# Antibody Fv design against an Actinomycetes acyl carrier protein

Target acyl carrier protein: MSVPVRPQHEAHLEVTVSIPDIDVPLRDDIRAVVADILEIDAADIGWTTGFRGEHGADSLTAIEILSALERRFGITIDQDLLSTMTDLSNTYAVIVEAVGKR

Starting Fv, with each chain numbered sequentially: VH: QVQLVQSGAEVKKPGSSVKVSCKASGGSVRLLDVSWVRQAPGQGLEWMGGIDLVFGTANYAQKFQGRVTITADESTSTAYMELSSLRSEDTAVYYCARLILLYDPEDPGRGKFEVIWGQGTTVTVSS VL: QSALTQPASVSASPGQSITISCTGTSSDVGYYNYVSWYQQHPGKAPKLLIFDVSKRPSGVSHRFSGSKSGNTASLTISGLQAEDEADYYCSSRTSSYNYVFGTGTKVTVL

In silico complex, binder last:
């Protein structure tokens, strides 16, 4: 399954409705934590919207998000994953894995 | 206790280049962003550029674009700033500053970080 | 990129409060919420006092507080003490992901 990304020779976006196996309450909890750190409305955080590109996050903001998520879920997140937690979807994947390892 | 130790003072001629080092010592910590800031005698702080290591980007102030290169070597815990085509107005104290992560496995979620500064490196450009 | 505007100097007596302004534009102070404040004593490197407009790093006195409205950020020092005599600089992230410092404010404790 390709996910359309760019405009030059890409004439389409994926329009197929799918129902991914996402834990919606968990996603919404993560989004609320991130929105609080970014000081924006949670509704403004899209699934793949970049924290830096859309909301201006810097490395200190990324650290604050990681720390807030550790506190919220009572987990330890490998700090090597900090650079992967750049949007809601990647952050969700990190949290699901960390929660599963408890 | 982590410290940033910068290389020693330099006296340079106009038209030459200078490369200042900034080495972290004193503990096992994760080094992130580096910024270089200069201060001419009796003047304010001036941001030159920096590296954001979380997002993998480097940015330079427009005034220095094309003359400054900032690098970081994580294997030696050392960052560098090289400024080329030196002029007398480049006479200043050059500071490095780094964002560092502190890890405490017994207290996760506390948001353990510091921003630390080197002692400064005086660069004098004179003919 | 023009430096952020700060008053050149501010003075007050011990125990009083002072506020230092830092005025930029809609492309820096007014664009994001990434404003920092630094304290610099003579001959020393700067020290971070405030980040993200109003947050204090560990070990910074609660006498230091920050705020922002529109294109102007402010640092307030309450209960002024002799050791607060120093130069103070704001900085802001810009819409182009650079940083810019303010012109600096010398605080004198009378």
């Amino acid at each position: 399954m390709s996910v359309p990304v760019r405009p030059q020779h890409e004439a389409h976006l994926e329009v197929t409705v799918s129902i991914p196996d996402i834990d919606v309450p968990l996603r919404d909890d993560i989004r609320a934590v991130v929105a609080d750190i970014l000081e924006i409305d949670a509704a403004d955080i899209g699934w793949t919207t970049g924290f830096r590109g859309e909301h201006g996050a810097d490395s200190l903001t990324a650290i604050e998000i990681l720390s807030a998520l550790e506190r919220r879920f009572g987990i330890t997140i490998d700090q090597d994953l900090l650079s992967t937690m750049t949007d809601l979807s990647n952050t969700y994947a990190v949290i699901v894995e960390a929660v599963g390892k408890r | 206790q982590v410290q940033l130790v910068q290389s020693g003072a330099e006296v340079k001629k106009p038209g030459s280049s200078v490369k200042v080092s900034c080495k972290a010592s004193g503990g096992s910590v994760r080094l992130l962003d580096v910024s270089w800031v200069r201060q001419a005698p009796g003047q304010g702080l001036e941001w030159m550029g920096g590296i954001d290591l979380v997002f993998g980007t480097a940015n330079y102030a427009q005034k220095f674009q094309g003359r400054v290169t900032i690098t970081a070597d994580e294997s030696t815990s050392t960052a560098y700033m090289e400024l080329s085509s030196l002029r007398s107005e480049d006479t200043a104290v050059y500071y490095c500053a780094r964002l560092i992560l502190l890890y405490d496995p017994e207290d996760p979620g506390r948001g353990k970080f510091e921003v630390i500064w080197g002692q400064g490196t005086t660069v004098t450009v004179s003919s | 990129q023009s430096a952020l505007t700060q008053p050149a100097s501010v003075s007050a007596s011990p125990g009083q409060s002072i506020t230092i302004s830092c005025t930029g534009t809609s492309s820096d102070v007014g664009y994001y919420n990434y404003v920092s404040w630094y304290q610099q004593h003579p001959g020393k490197a700067p020290k971070l006092l405030i980040f993200d407009v109003s947050k204090r790093p560990s070990g910074v006195s609660h006498r230091f507080s920050g705020s922002k409205s529109g294109n102007t950020a402010s640092l307030t020092i309450s209960g002024l003490q002799a050791e607060d005599e120093a130069d103070y600089y704001c900085s802001s992230r810009t819409s182009s992901y650079n940083y810019v410092f303010g012109t600096g404010t010398k605080v004198t404790v009378l």

All structures are computer models, and the effects on binding are predicted from them rather than measured.

## 1. Heavy L99Y

Heavy L99, in CDR-H3, rests against S59, L60 and I63 on a target helix. The model says L99Y greatly weakens the interface. The candidate has no reliable bound structure, so its contacts are unknown. A tyrosine ring may be too bulky and polar for the space leucine fills.

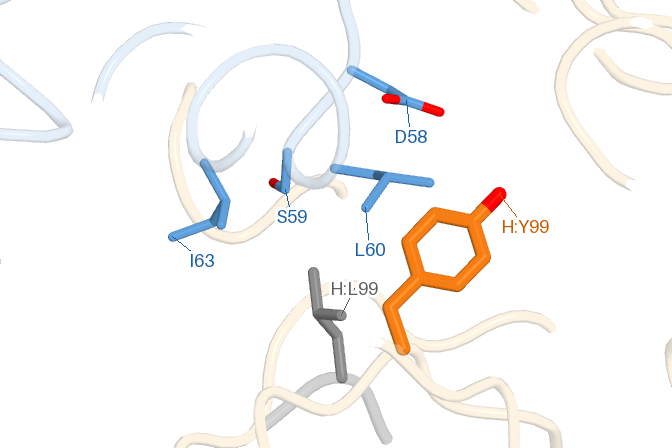
Heavy L99Y near target S59, L60 and I63, with the old side chain gray, the new one orange and target residues blue. The close-ups each come from a single predicted structure, whose polar contacts are dashed; the text goes by what most predictions agree on, which may be fewer bonds.

## 2. Heavy R30Q

Here R30Q is examined, replacing a heavy CDR-H1 arginine that forms a salt bridge with target D80. Predicted binding is essentially unaffected. Glutamine lies against target Q79 and hydrogen bonds to its backbone, while light R93 gains a salt bridge with target D58. These gains may offset the lost charge pair. The baseline keeps arginine.

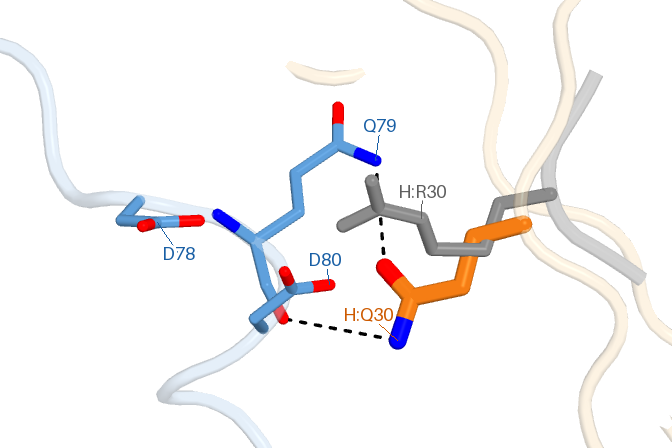
Heavy R30Q beside target D78, Q79 and D80.

## 3. Heavy D33H

Heavy D33, in CDR-H1, hydrogen bonds to target S59. Binding after D33H is predicted to be much weaker. The model cannot place this candidate with confidence. Histidine is larger and lacks the negative charge, so it may fit poorly where a compact carboxylate meets the serine.

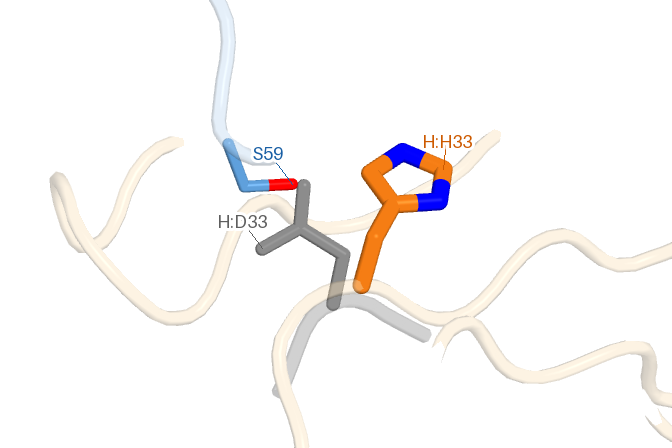
Heavy D33H next to target S59.

## 4. Light F51N

Light F51 is a framework residue that touches target L60. Scoring of F51N places it about level with the baseline, which stays as it is. Asparagine still reaches L60, suggesting that this contact does not need an aromatic ring.

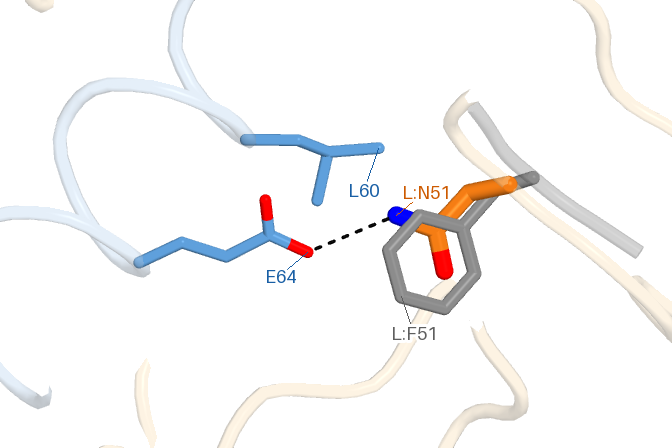
Light F51N with target L60 and E64.

## 5. Light R93K

Light R93, in CDR-L3, hydrogen bonds to the backbone of target G56 and sits near the like charge of target R52. Against the baseline, R93K is predicted to leave binding about unchanged, and it is not kept. Lysine preserves both the bond and the charge, which probably explains the tolerance. Heavy G111 loses its bond to target S67 and light Y34 its contact with target A57, at no evident cost.

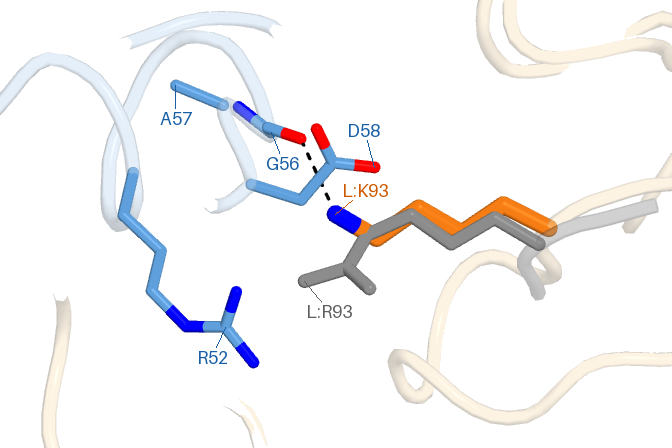
Light R93K among target R52, G56, A57 and D58.

## 6. Light Y32Q

Light Y32, in CDR-L1, lies against G56 in a target loop. The model says Y32Q strengthens the interface, and the candidate becomes the baseline. Glutamine hydrogen bonds to the backbone of target H55. Light Y34 shifts its packing from target A57 to D58, and light Y99 loses its bond to D58. A flexible amide may suit this stretch of backbone better than a ring does, though the neighbouring shifts could also contribute.

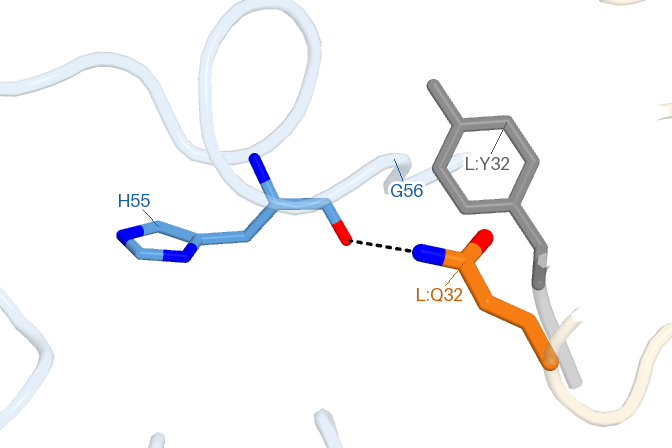
Light Y32Q beside target H55 and G56.

## 7. Heavy L101V

Here L101V is examined, shortening a heavy CDR-H3 side chain that touches target I63 and Q79. Predicted binding is largely unaffected, and the baseline keeps leucine. Valine reaches the same residues, so the smaller hydrophobic group appears sufficient.

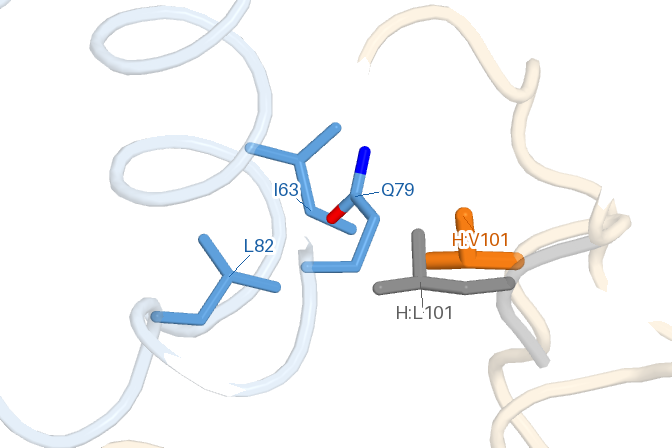
Heavy L101V near target I63, Q79 and L82.

## 8. Heavy D52N

Heavy D52, in CDR-H2, lies against target R52 and forms a salt bridge with it. It also hydrogen bonds to the side chain and backbone of target S59. Binding after D52N is predicted to be far weaker. Asparagine retains only the bond to the serine side chain, and a new bond from heavy R30 to the target Q79 backbone does not compensate. Since the two residues are nearly the same size, the negative charge is probably what matters.

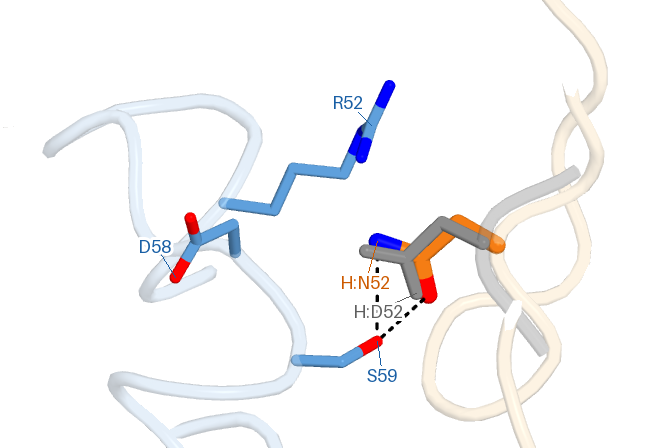
Heavy D52N with target R52, D58 and S59.

## 9. Heavy V54Y

Heavy V54, in CDR-H2, nestles against target S59 and L82. Scoring of V54Y places it far below the baseline. Tyrosine adds contacts with target A62 and S83 and hydrogen bonds to the backbone of L82 and M85, while light Y97 loses contact with target G56. The richer contacts do not explain the drop. One possibility is that the ring crowds a site sized for valine.

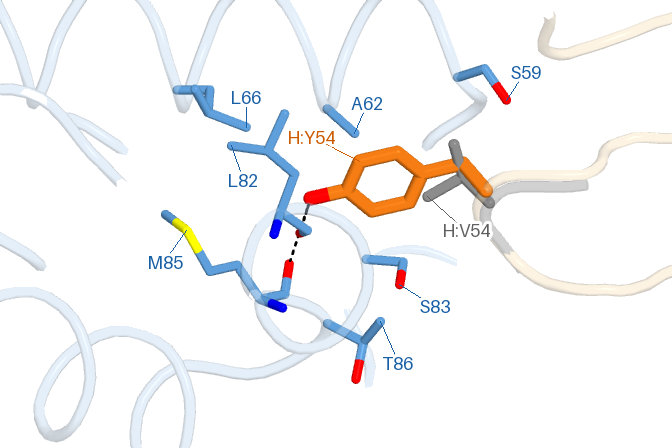
Heavy V54Y among target S59, A62, L82, S83 and M85.

## 10. Light Y34F

Light Y34, in CDR-L1, covers target G56 and D58 and hydrogen bonds to T61 and the G56 backbone. Against the baseline, Y34F is predicted to make a better binder, and it is carried forward. Phenylalanine keeps the packing without those bonds. Elsewhere, heavy L32 picks up contact with target I63, and the heavy G109 backbone bonds to target R71. The hydroxyl may not have repaid the cost of shedding water, or its removal may let the Fv settle more closely.

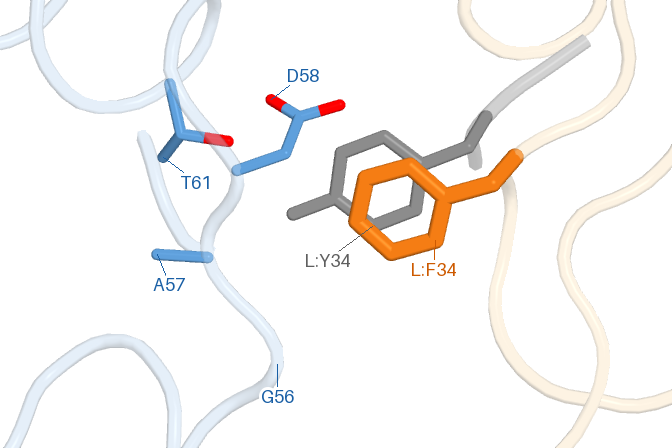
Light Y34F against target G56, D58 and T61.

## 11. Heavy L101V

Heavy L101 still touches target I63 and Q79 in the baseline carrying light Y32Q/Y34F. The model says L101V leaves the interface about as strong, so leucine stays. Valine again holds both contacts, consistent with some latitude in size here. Heavy G109 loses its bond to target R71 and heavy R110 approaches that like charge, with little apparent effect.

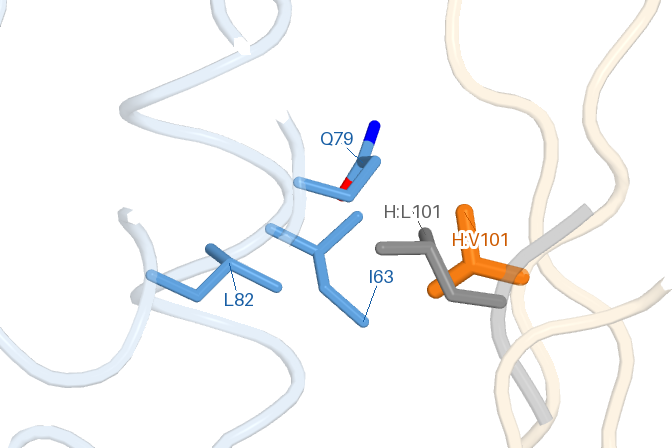
Heavy L101V beside target I63, Q79 and L82.

## 12. Light D52Y

Here D52Y is examined, replacing a light CDR-L2 aspartate that sits near the negative charges of target D58 and E64. Predicted binding is about the same, and the mutation is not adopted. Tyrosine removes the like charge, packs against target D58 and L60, and hydrogen bonds to D58 and T61. The contacts leave the lack of benefit unexplained.

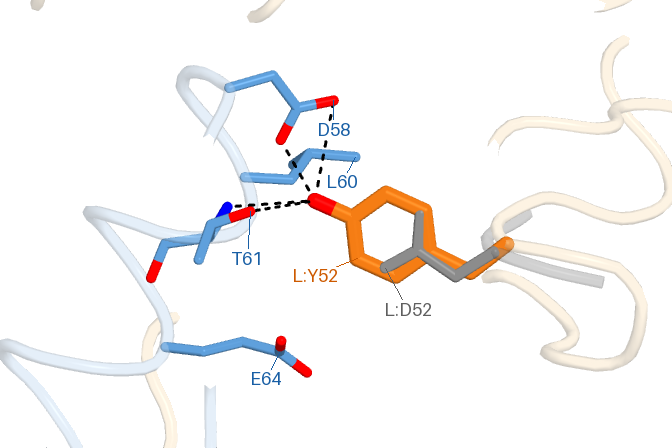
Light D52Y with target D58, L60, T61 and E64.

## 13. Heavy G111F

Heavy G111, in CDR-H3, hydrogen bonds through its backbone to target S67. Binding after G111F is predicted to be much the same, so the baseline keeps glycine. The ring lies across target L66, S67, E70 and Q79, and heavy R30 gains a bond to the Q79 backbone. However, the S67 bond disappears, as do the contacts of heavy L99 with target I63 and heavy G109 with target R71. Gains and losses may cancel.

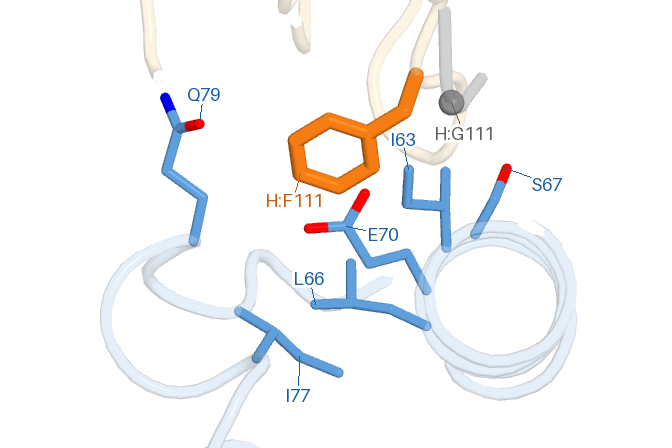
Heavy G111F near target L66, S67, E70 and Q79.

## 14. Light R93I

Light R93 continues to bond to the target G56 backbone, close to target R52. Scoring of R93I places it far below the baseline. No dependable complex emerges. Because lysine is tolerated, the position seems to need a long, positively charged hydrogen bond donor. Branched, nonpolar isoleucine can neither make that bond nor complement nearby target D58.

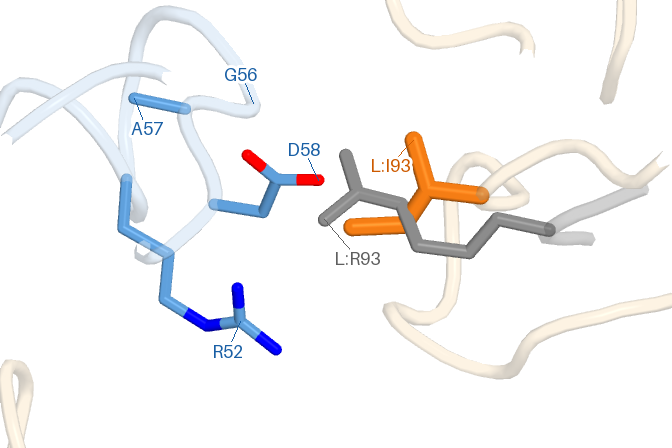
Light R93I near target R52, G56 and D58.

## 15. Heavy D52N/F113T

Heavy D52 engages target R52 and S59, while heavy F113, in CDR-H3, rests on target L60. Against the baseline, D52N/F113T is predicted to make a far poorer binder. Its placement is too uncertain to assign contacts. D52N alone is damaging in candidate 8 and could account for this result, so the effect of F113T cannot be separated.

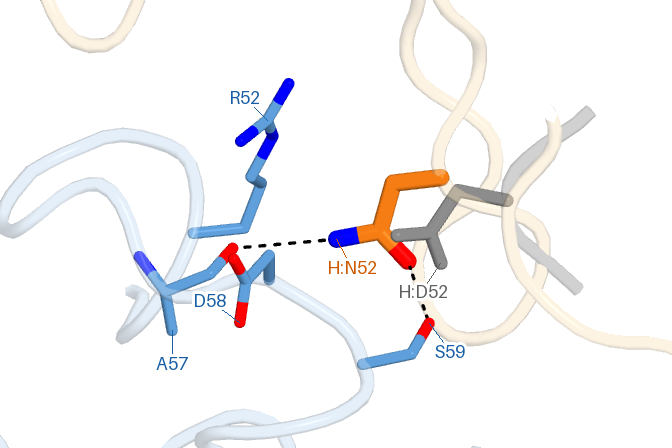
Heavy D52N with target R52, A57, D58 and S59.

## 16. Heavy F55L

Heavy F55, in CDR-H2, spreads across target R52, A57, D58, A62 and T86. The model says F55L sharply weakens the interface. Leucine touches only R52. Hydrophobicity alone appears insufficient, and the broad, flat ring is probably needed to span these separate parts of the target.

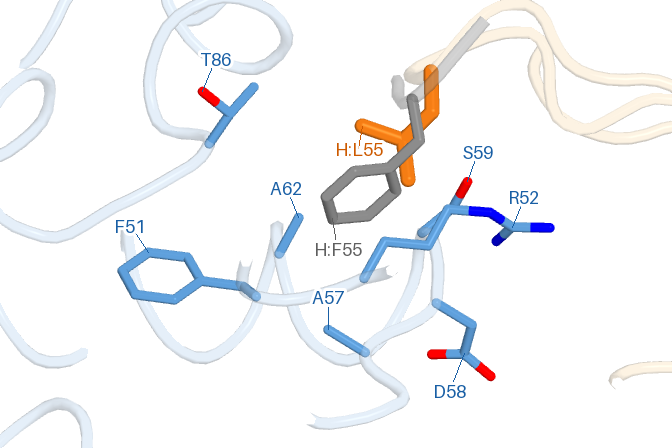
Heavy F55L among target R52, A57, D58, A62 and T86.

## 17. Light Y97Q

Here Y97Q is examined, replacing a light CDR-L3 tyrosine that lies against target R52 and hydrogen bonds to its backbone. Predicted binding is greatly diminished. Glutamine only grazes R52. It can form hydrogen bonds, but seems to lack the reach and surface that tyrosine brings.

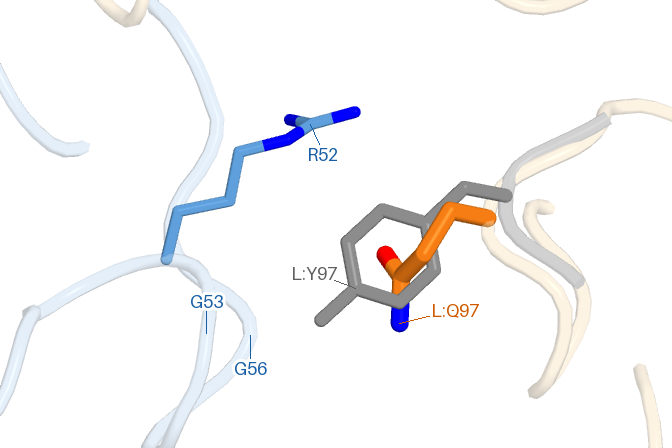
Light Y97Q beside target R52, G53 and G56.

## 18. Heavy T57A/R110S

Heavy T57, in CDR-H2, hydrogen bonds to target R52, and heavy R110, in CDR-H3, only brushes target S67, E70 and R71. Binding after T57A/R110S is predicted to be stronger, and the pair joins the baseline.

Neither new side chain makes much contact. Instead, heavy N59 bonds to target R52, heavy F55 extends to target F51, and the heavy G109 backbone bonds to target S67. Smaller residues may let their neighbours settle in, and serine removes a positive charge near target R71. Neither mutation is tested alone, so the gain belongs to the pair.

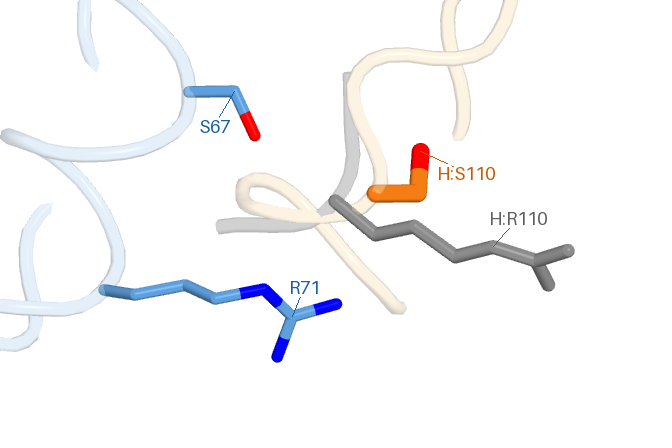
Heavy R110S near target S67 and R71.

## Final design

The best design carries heavy T57A/R110S and light Y32Q/Y34F. It is predicted to bind far better than the starting Fv, with a confidently modelled interface.

Final sequence: VH: QVQLVQSGAEVKKPGSSVKVSCKASGGSVRLLDVSWVRQAPGQGLEWMGGIDLVFGAANYAQKFQGRVTITADESTSTAYMELSSLRSEDTAVYYCARLILLYDPEDPGSGKFEVIWGQGTTVTVSS VL: QSALTQPASVSASPGQSITISCTGTSSDVGYQNFVSWYQQHPGKAPKLLIFDVSKRPSGVSHRFSGSKSGNTASLTISGLQAEDEADYYCSSRTSSYNYVFGTGTKVTVL

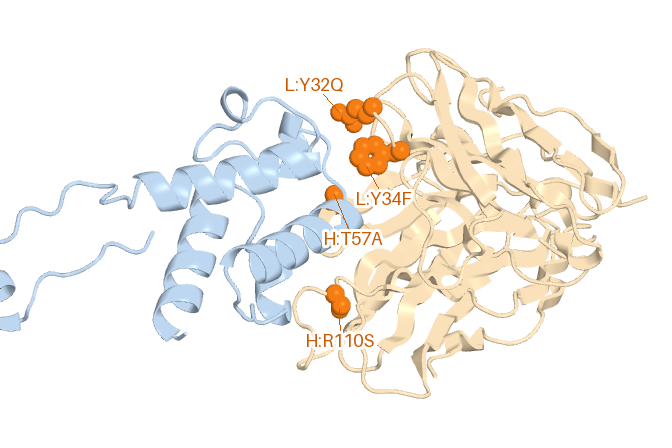
The final complex, with the target pale blue, the binder pale orange and side chains that differ from the start as orange spheres.

## What the target favors

The predictions favor a close fit around target R52 to I63. Target R52 is best met by a negative charge at heavy 52, a broad aromatic ring at heavy 55 and tyrosine at light 97. Around target S59, they favor aspartate at heavy 33 and aliphatic side chains no bulkier than the original valine and leucine at heavy 54 and 99. Along target H55 to D58, they favor arginine or lysine at light 93, phenylalanine at light 34 and glutamine at light 32, although the glutamine's bond to H55 is not evident in the final model.

Small residues at heavy 57 and 110 are favored together. Heavy 30, 101 and 111 and light 51 and 52 tolerate the substitutions tried, without a predicted gain.

The predictions argue against enlarging heavy 33, 54 or 99, neutralizing heavy D52, making light 93 nonpolar, or removing the rings at heavy 55 and light 97. Extra contacts alone are a poor guide: the mutations carried forward all make side chains smaller.